Biochemist: The target is an HPF/RaiA family ribosome-associated protein from Actinomycetota, possibly just one domain of it: MTLPDELSIVDQTLRIGAGVEPSERPAIVEHWTSLDHRLRSFDPAAVELQLTVKERDTPSQKATLEAWIAGFPRLVATSHRTDFDAAMMEVRDDLIRQITDTKQRTEPRNNKHRRDTTRHG

The starting design is an 88-residue minibinder: NELRERIEELFEEFLEIAKRIEEEGVSEELLEELEDVLDELLDLVDEFEKEYGPDEEGKEFIRIMRKILLYYMAVYYYRYRRRYRRNQ

Modelled complex:
């Protein structure tokens, strides 16, 4: 079995809203490789991502990344970083943490990695 | 530089785990080890990007490792899905 061509679930499902130009989409998708990895187990039809940025390039810039994933509550990540790239990395990190937390809370767990299961406690 | 060195160590570690999968077959434990290494690698490449900008070599490693992981996850998923469907 050959590896499939790169199919980025982020690239397939991300909708760009206010404050972001379509030409910026490839760079954002590239910044979000780790998020794409975390979404790998989901059917693309079961995922929606929405990115909006208010007051872009001002001290009041606010990036909001929303996710609707089947079986999950709506997840919302925000960033108040004034550097746009930094804001993209921050919403990425925040959403990843929320996905990880939600999966751990909804999945049965057996003695998988016992020494580290409680350090986020 | 320290980030680069650690990234390279993780790539080597990933390849060792993949070799064990090829020899022993895919299992939940080996997949978890592979995912753990890739998760750490992604975190380090993300940190590198924040401090130094994009890391083309790190992105190449990520591309390769993600393809390998995807393949083994697909093999594992088919095995477990076939077992559960037959037991249903």
């Amino acid at each position: 079995m050959t590896l499939p061509d790169e199919l980025s679930i982020v690239d397939q499902t991300l909708r760009i809203g206010a404050g972001v130009e379509p030409s910026e989409r490839p760079a954002i998708v590239e910044h979000w490789t780790s998020l794409d990895h975390r979404l790998r187990s989901f059917d693309p039809a079961a995922v929606e991502l929405q990115l909006t940025v208010k007051e872009r390039d001002t001290p009041s810039q606010k990036a909001t990344l929303e996710a609707w994933i089947a079986g999950f509550p709506r997840l919302v990540a925000t960033s108040h970083r004034t550097d746009f790239d930094a804001a993209m990395m921050e919403v990425r990190d925040d959403l990843i943490r929320q996905i990880t937390d939600t999966k751990q809370r909804t999945e049965p767990r057996n003695n998988k990695h016992r020494r580290d299961t409680t350090r986020h406690g | 530089n320290e980030l680069r060195e650690r990234i390279e160590e993780l790539f080597e570690e990933f390849l060792e785990i993949a070799k064990r999968i090829e020899e022993e077959g895919v299992s939940e434990e080996l997949l978890e080890e592979l995912e753990d290494v890739l998760d750490e690698l992604l975190d380090l490449v993300d940190e590198f990007e924040k401090e130094y900008g994009p890391d083309e070599e790190g992105k190449e490693f990520i591309r390769i490792m993600r393809k390998i992981l995807l393949y083994y996850m697909a093999v594992y998923y088919y095995r477990y899905r076939r077992r559960y469907r037959r037991n249903q």

What is the site like?

Structural biologist: It is largely helical, with one stretch of the target running from E30 through T33, S34 and H37 to R38 and R40, and another holding M89, R92, D93 and I96. Every structure and outcome we discuss is computed, not measured. The starting design has no reliable pose on the target.

Biochemist: Do L38W, L42D, L69S and Y71F damage binding?

Structural biologist: These sit in the binder's second and third helices, with no contacts to assign yet. Predicted binding does suffer, and the pose stays unresolved. Replacing leucines with polar residues may loosen the fold.

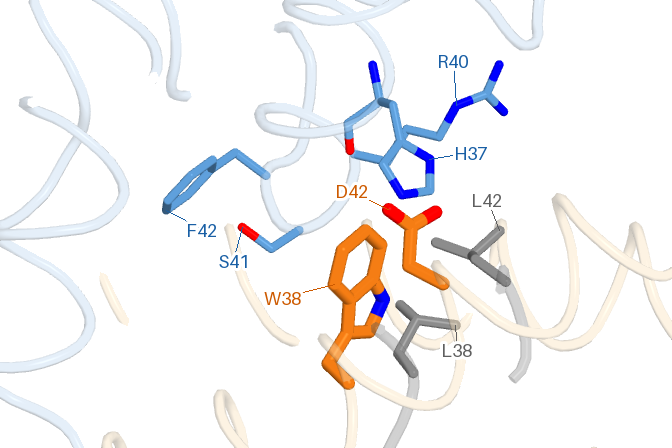
L42D and L38W near target H37, R40, S41 and F42, with the old binder overlaid on the new pose; old side chains are gray, new ones orange and target residues blue. These views use one predicted model apiece and draw its polar contacts as dashes; some don't hold up in repeat predictions, and the text doesn't count them.

Biochemist: How do E49R, R66K, L69V and L70A affect affinity?

Structural biologist: E49 is in the second helix and the rest in the third, none with known partners. Predicted affinity decreases. Still without a dependable pose, we have no contacts to explain why.

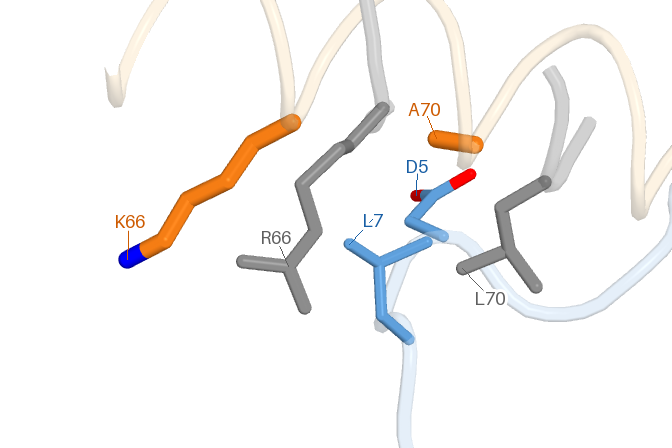
R66K and L70A near target D5 and L7, with the old binder overlaid on the new pose.

Biochemist: Could L42V, K50R, K59E and I62V boost binding?

Structural biologist: They lie in those same helices, again without defined contacts. No, the prediction is for reduced binding, and no pose emerges. Valine is a poor helix former, which might contribute.

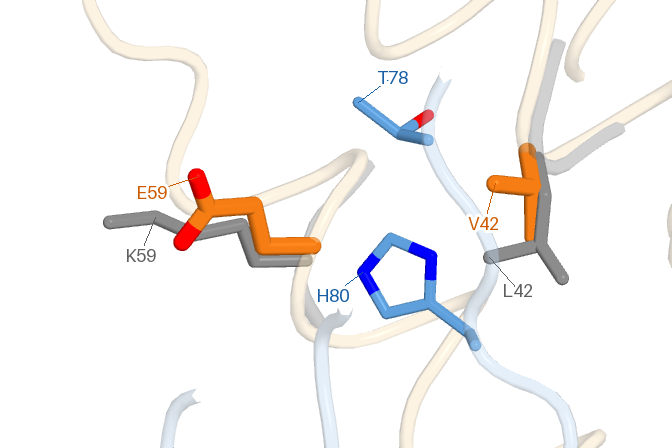
L42V and K59E near target T78 and H80, with the old binder overlaid on the new pose.

Biochemist: With L38F, L42E, R63Y and R66N, is the binder stronger or weaker?

Structural biologist: The old leucines and arginines have no established partners either. The variant is predicted to be weaker, and its placement remains uncertain. The starting design stays the parent sequence.

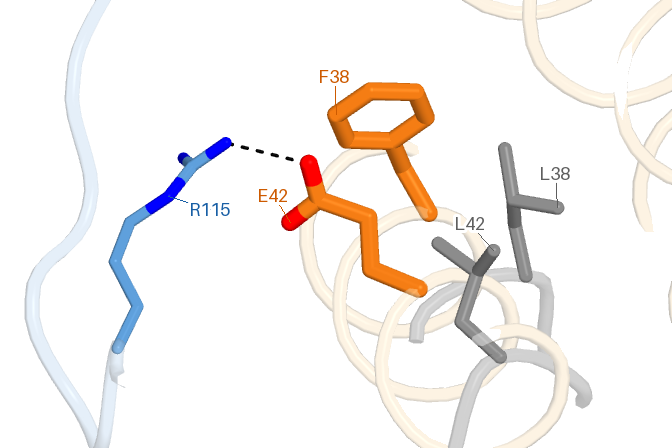
L42E and L38F near target R115, with the old binder overlaid on the new pose.

Biochemist: What's the verdict on P54E?

Structural biologist: P54 is in the loop between the second and third helices, with no assigned contact. The verdict is favorable: much stronger predicted binding. A pose now appears, yet E54 makes no lasting contact with the target. I infer an indirect effect, since removing proline's backbone constraint may let the helices settle into a better arrangement. This becomes the parent sequence.

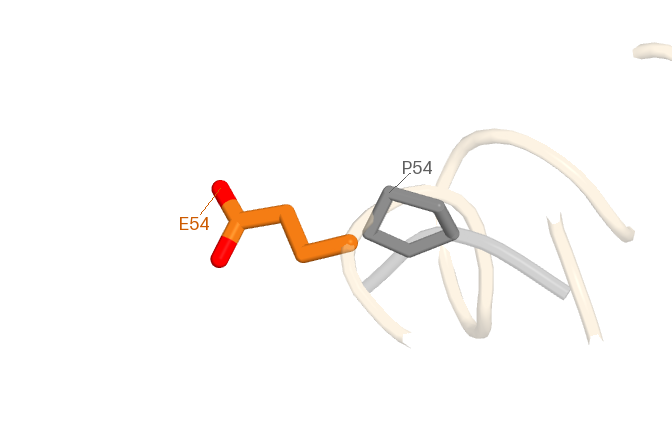
P54E, with the old binder overlaid on the new pose and no target residue close enough to draw.

Biochemist: How does K19R fare against that parent?

Structural biologist: K19, in the first helix, has no persistent target contact. The variant fares about equally in the prediction. Arginine keeps the charge and finds no partner either, so we keep lysine.

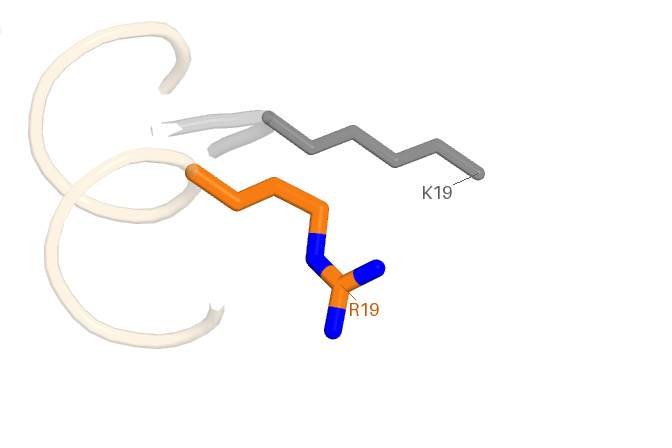
K19R, with no target residue near enough to show.

Biochemist: Do E13W, R66H, L70W and R79K harm binding?

Structural biologist: Binder R66 rests against target E30 and H31, near the like charge of R92. Binder L70 lies on target T33, R79 grazes target E6, and E13 has no regular partner. They do harm it: predicted binding falls sharply and the pose becomes unreliable. Tryptophan may be too bulky against T33, and histidine lacks arginine's reach, but neither change is isolated.

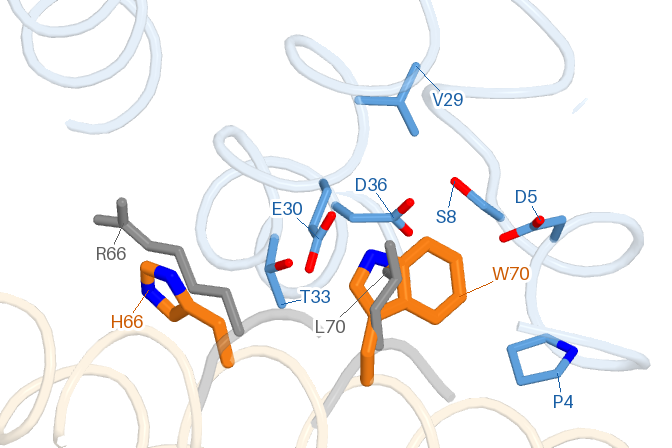
L70W and R66H among target P4, D5, S8, V29, E30, T33 and D36.

Biochemist: What do L38F, E40D, E49L and Y78F do to affinity?

Structural biologist: Binder L38 leans on target H37, while E40 has no stable contact. Binder E49 hydrogen-bonds to target H31, touches M89 and forms a salt bridge with R92. Binder Y78 lies against target E6 and R40 and hydrogen-bonds to target D36, backbone included. Predicted affinity drops steeply, leaving no clear pose. Losing the carboxylate at 49 and the hydroxyl at 78 could both matter, since their replacements cannot make those side-chain polar bonds.

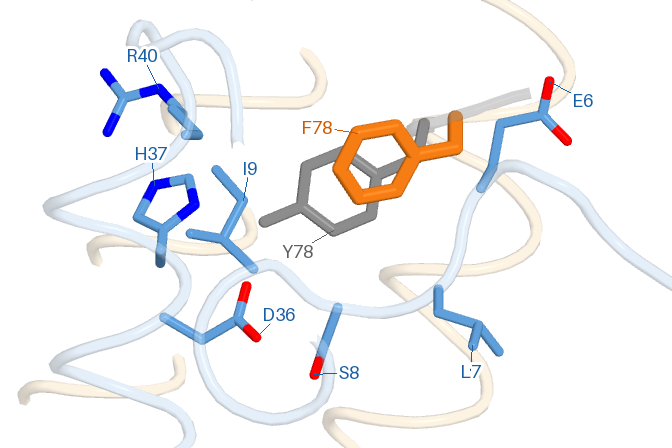
Y78F near target E6, L7, S8, I9, D36, H37 and R40, with the variant overlaid on the earlier pose.

Biochemist: Could R82L strengthen binding?

Structural biologist: R82, late in the third helix, only brushes target E6. No, binding is expected to weaken. L82 has no consistent contact, and binder Y78 also loses its packing against E6. A positive side chain may help keep this end of the helix near that glutamate.

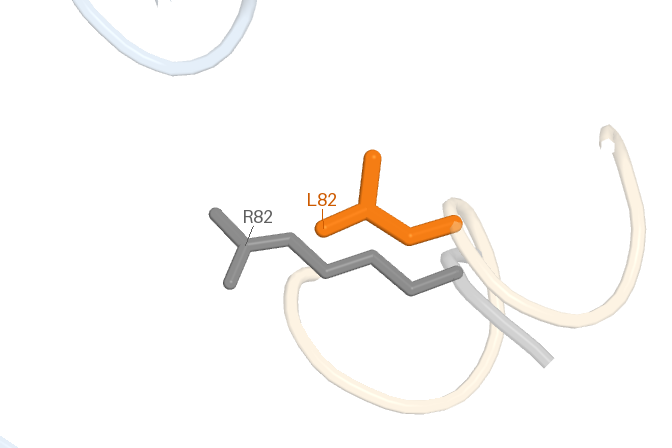
R82L, with the old binder overlaid on the new pose and no target residue within drawing range.

Biochemist: Would R6K, E33D, E49D and R66Q give a stronger or weaker binder?

Structural biologist: Binder R6 and E33 make no regular contacts. E49 engages target H31, M89 and R92, and R66 lies against target E30 and H31. The prediction is much weaker, with no trustworthy pose. Aspartate keeps the charge at 49 but may be too short for its partners, and glutamine at 66 removes a positive charge beside E30. Their effects cannot be separated.

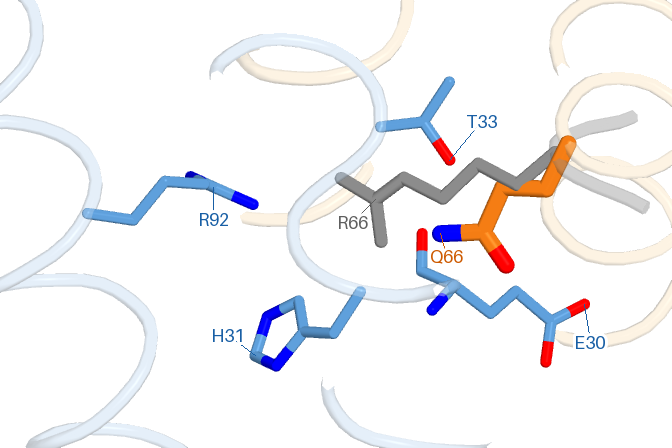
R66Q near target E30, H31, T33 and R92, with the variant overlaid on the earlier pose.

Biochemist: And the verdict on L34M, L42Y, E60R and K67Y?

Structural biologist: Binder L42 sits against target T33, S34 and H37, and K67 against target E30. L34 and E60 have no steady partners. It is favorable, with a large predicted gain.

The pose shifts. Y42 covers the same residues as leucine, Y67 now meets target L3, and M34 and R60 remain without partners. Binder D39 gains packing against target R38, and binder R63 gains a salt bridge with target E30. Meanwhile, binder E35 loses its backbone hydrogen bond to target H37 and its packing on R40, and binder L38 eases away from H37. A broad ring with a polar tip plausibly suits the threonine, serine and histidine patch, but the credit belongs to the set. All four changes enter the parent sequence.

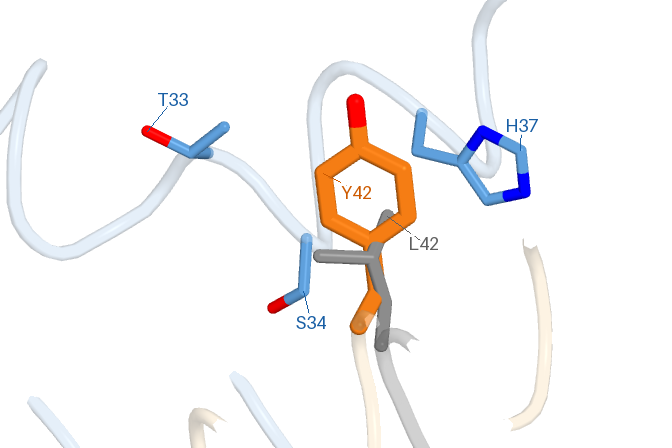
L42Y against target T33, S34 and H37.

Biochemist: How does a variant with D39A and Y77G compare?

Structural biologist: Binder D39 hydrogen-bonds to target H37, lies against R38 and forms salt bridges with R38 and R40. Binder Y77 just reaches target R40. It fares far worse in the prediction, with no settled pose. Alanine cannot pair with those arginines, though glycine could also destabilize the third helix.

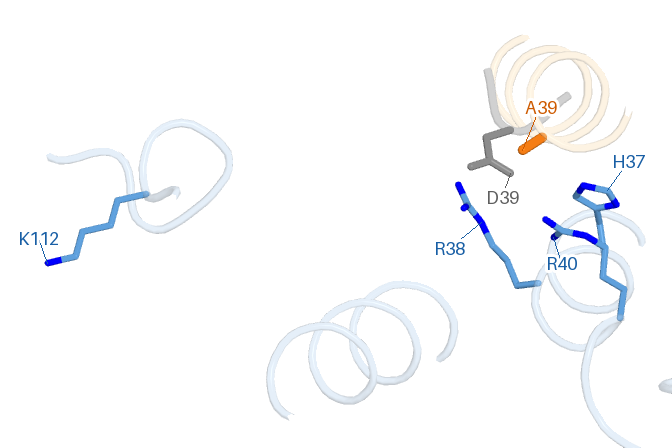
D39A near target H37, R38, R40 and K112.

Biochemist: Is binding damaged by D36R, D39A, Y67R and I68S?

Structural biologist: Binder D36 touches target R115, D39 holds target H37, R38 and R40, Y67 meets target L3, and I68 has no fixed partner. It is: predicted binding suffers badly and the pose is no longer clear. Removing acids and adding arginine beside a positive patch is a plausible cause, but serine at 68 might also weaken the binder's own packing.

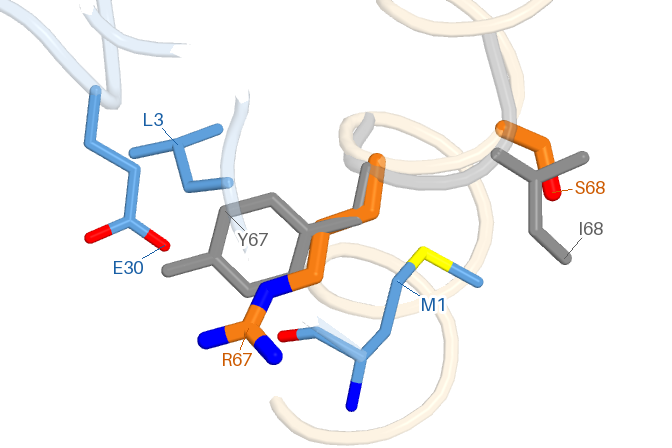
Y67R and I68S near target M1, L3 and E30, with the variant overlaid on the earlier pose.

Biochemist: What is the effect of L38I and I68M on affinity?

Structural biologist: Binder L38 now only skims target H37, and I68 has no lasting target contact. Predicted affinity increases. I38 skims H37 too, and M68 still has no partner. Elsewhere, binder E35 gains a salt bridge with target R40, while Y67 leaves target L3. Repacking within the binder may position E35 better, though I can't say which change is responsible. Both join the parent sequence.

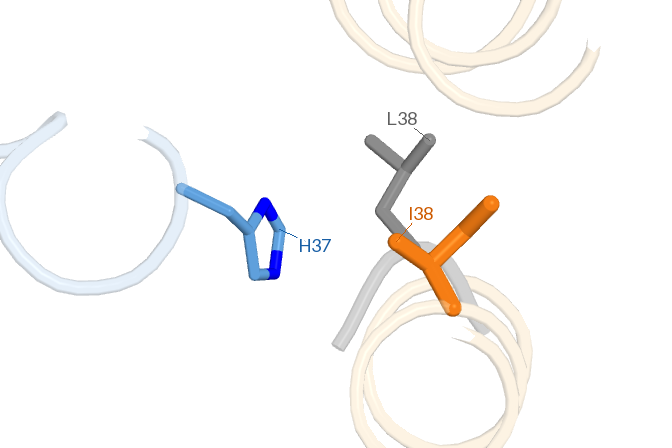
L38I beside target H37.

Biochemist: Might E35W and D46S improve binding?

Structural biologist: Binder E35 has that salt bridge with target R40. Binder D46 hydrogen-bonds to target S34 and both packs and pairs with R92, though it also lies near the negative D93. No, binding is predicted to fall greatly, and the pose turns uncertain. Each change removes an acid from an arginine partner, which probably outweighs any relief of repulsion from D93.

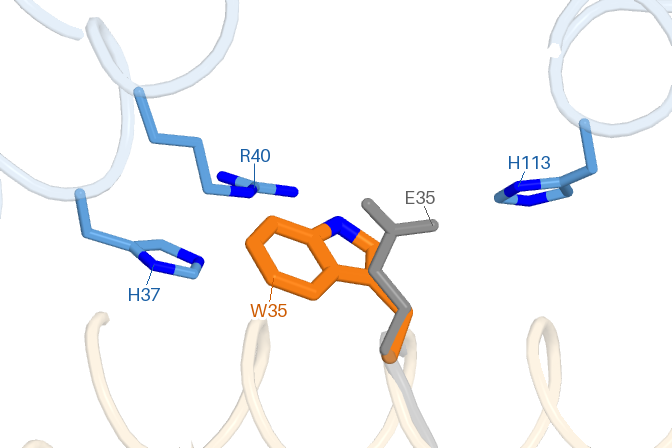
E35W near target H37, R40 and H113, with the variant overlaid on the earlier pose.

Biochemist: Would you call D39A, Y42F, D46K and R81Y stronger or weaker?

Structural biologist: Binder D39 pairs with target R38 and R40, Y42 covers target T33, S34 and H37, and D46 engages target S34 and R92. R81 has no steady contact. I'd call it far weaker as modelled, without a reliable pose. Lysine at 46 could suit D93 but would face R92, and the acid at 39 is gone too. That prevents any separate judgment of the hydroxyl at 42.

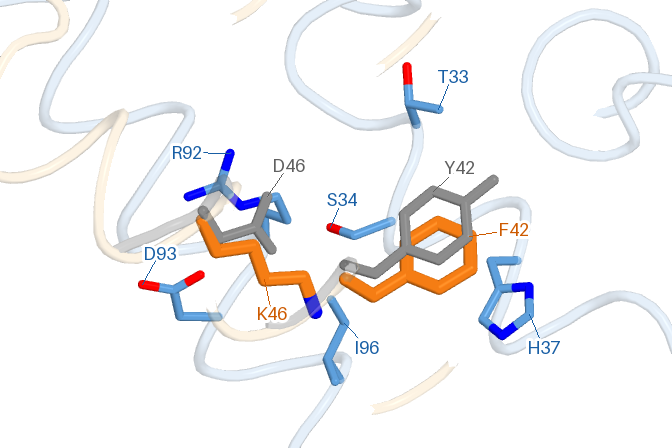
D46K and Y42F near target T33, S34, H37, R92, D93 and I96, with the variant overlaid on the earlier pose.

Biochemist: What's the verdict on Y42I?

Structural biologist: Binder Y42 spreads across target T33, S34 and H37. It is unfavorable: much weaker predicted binding and no dependable pose. As a lone change, this shows that the position matters. Leucine supported a pose in an earlier parent, so a ring is not always required. Isoleucine, smaller than tyrosine and branched next to the backbone, probably covers the patch poorly.

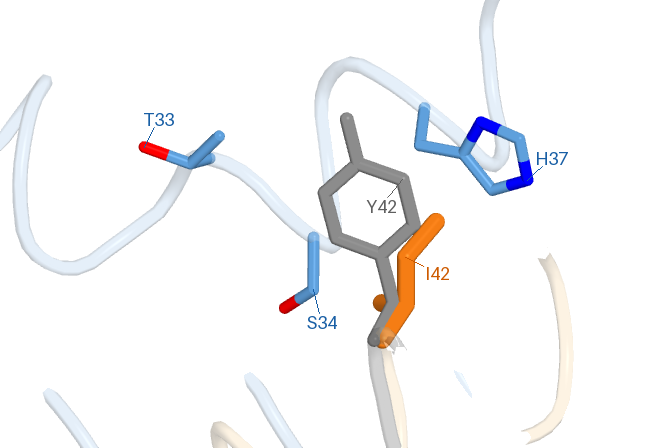
Y42I near target T33, S34 and H37, with the variant overlaid on the earlier pose.

Biochemist: Which design is best overall?

Structural biologist: The one carrying L34M, L38I, L42Y, P54E, E60R, K67Y and I68M. Its predicted binding is far better than the starting design's, and its modelled interface is confident.

Its sequence is: NELRERIEELFEEFLEIAKRIEEEGVSEELLEEMEDVIDELYDLVDEFEKEYGEDEEGKRFIRIMRYMLLYYMAVYYYRYRRRYRRNQ

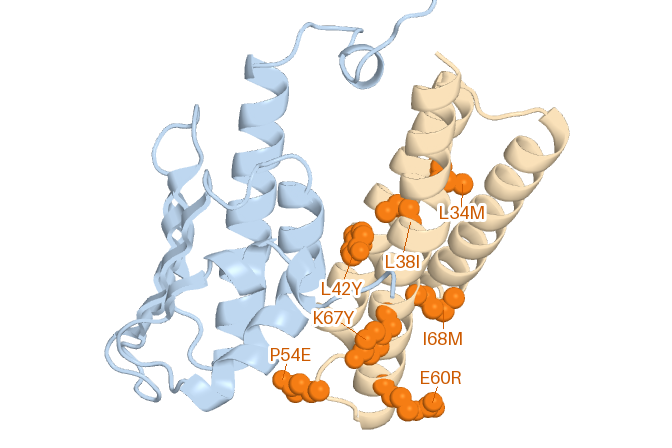
The final complex, with the target pale blue, the binder pale orange and side chains that differ from the start as orange spheres.

Biochemist: So what does this target want from a binder?

Structural biologist: The predictions favor an acidic second helix with tyrosine at its center. Binder E35, D39 and D43 meet the target's R38 and R40 patch, D46 and E49 pair with target R92, and K50 pairs with target D93. Binder D39, D46 and E49 also hydrogen-bond to target H37, S34 and H31, respectively, while Y42 covers target T33, S34 and H37.

From the third helix, binder R63 forms a salt bridge with target E30, and R66 hydrogen-bonds to that residue's backbone. Nonpolar L70 and M73 rest on target T33 and H37. Away from the main contacts, the predictions prefer glutamate to proline at binder position 54 and, in the parent where it was compared, arginine to leucine at 82.

They argue against isoleucine at 42 and against neutralizing, reversing or shortening the interface acids, although those acids were only changed alongside other residues. Some like charges remain close, including binder D46 and E47 near target D93, E54 near target D83, and R66 near target R92. Nothing here shows that removing them would help, and the predictions favor keeping the neighboring salt bridges intact.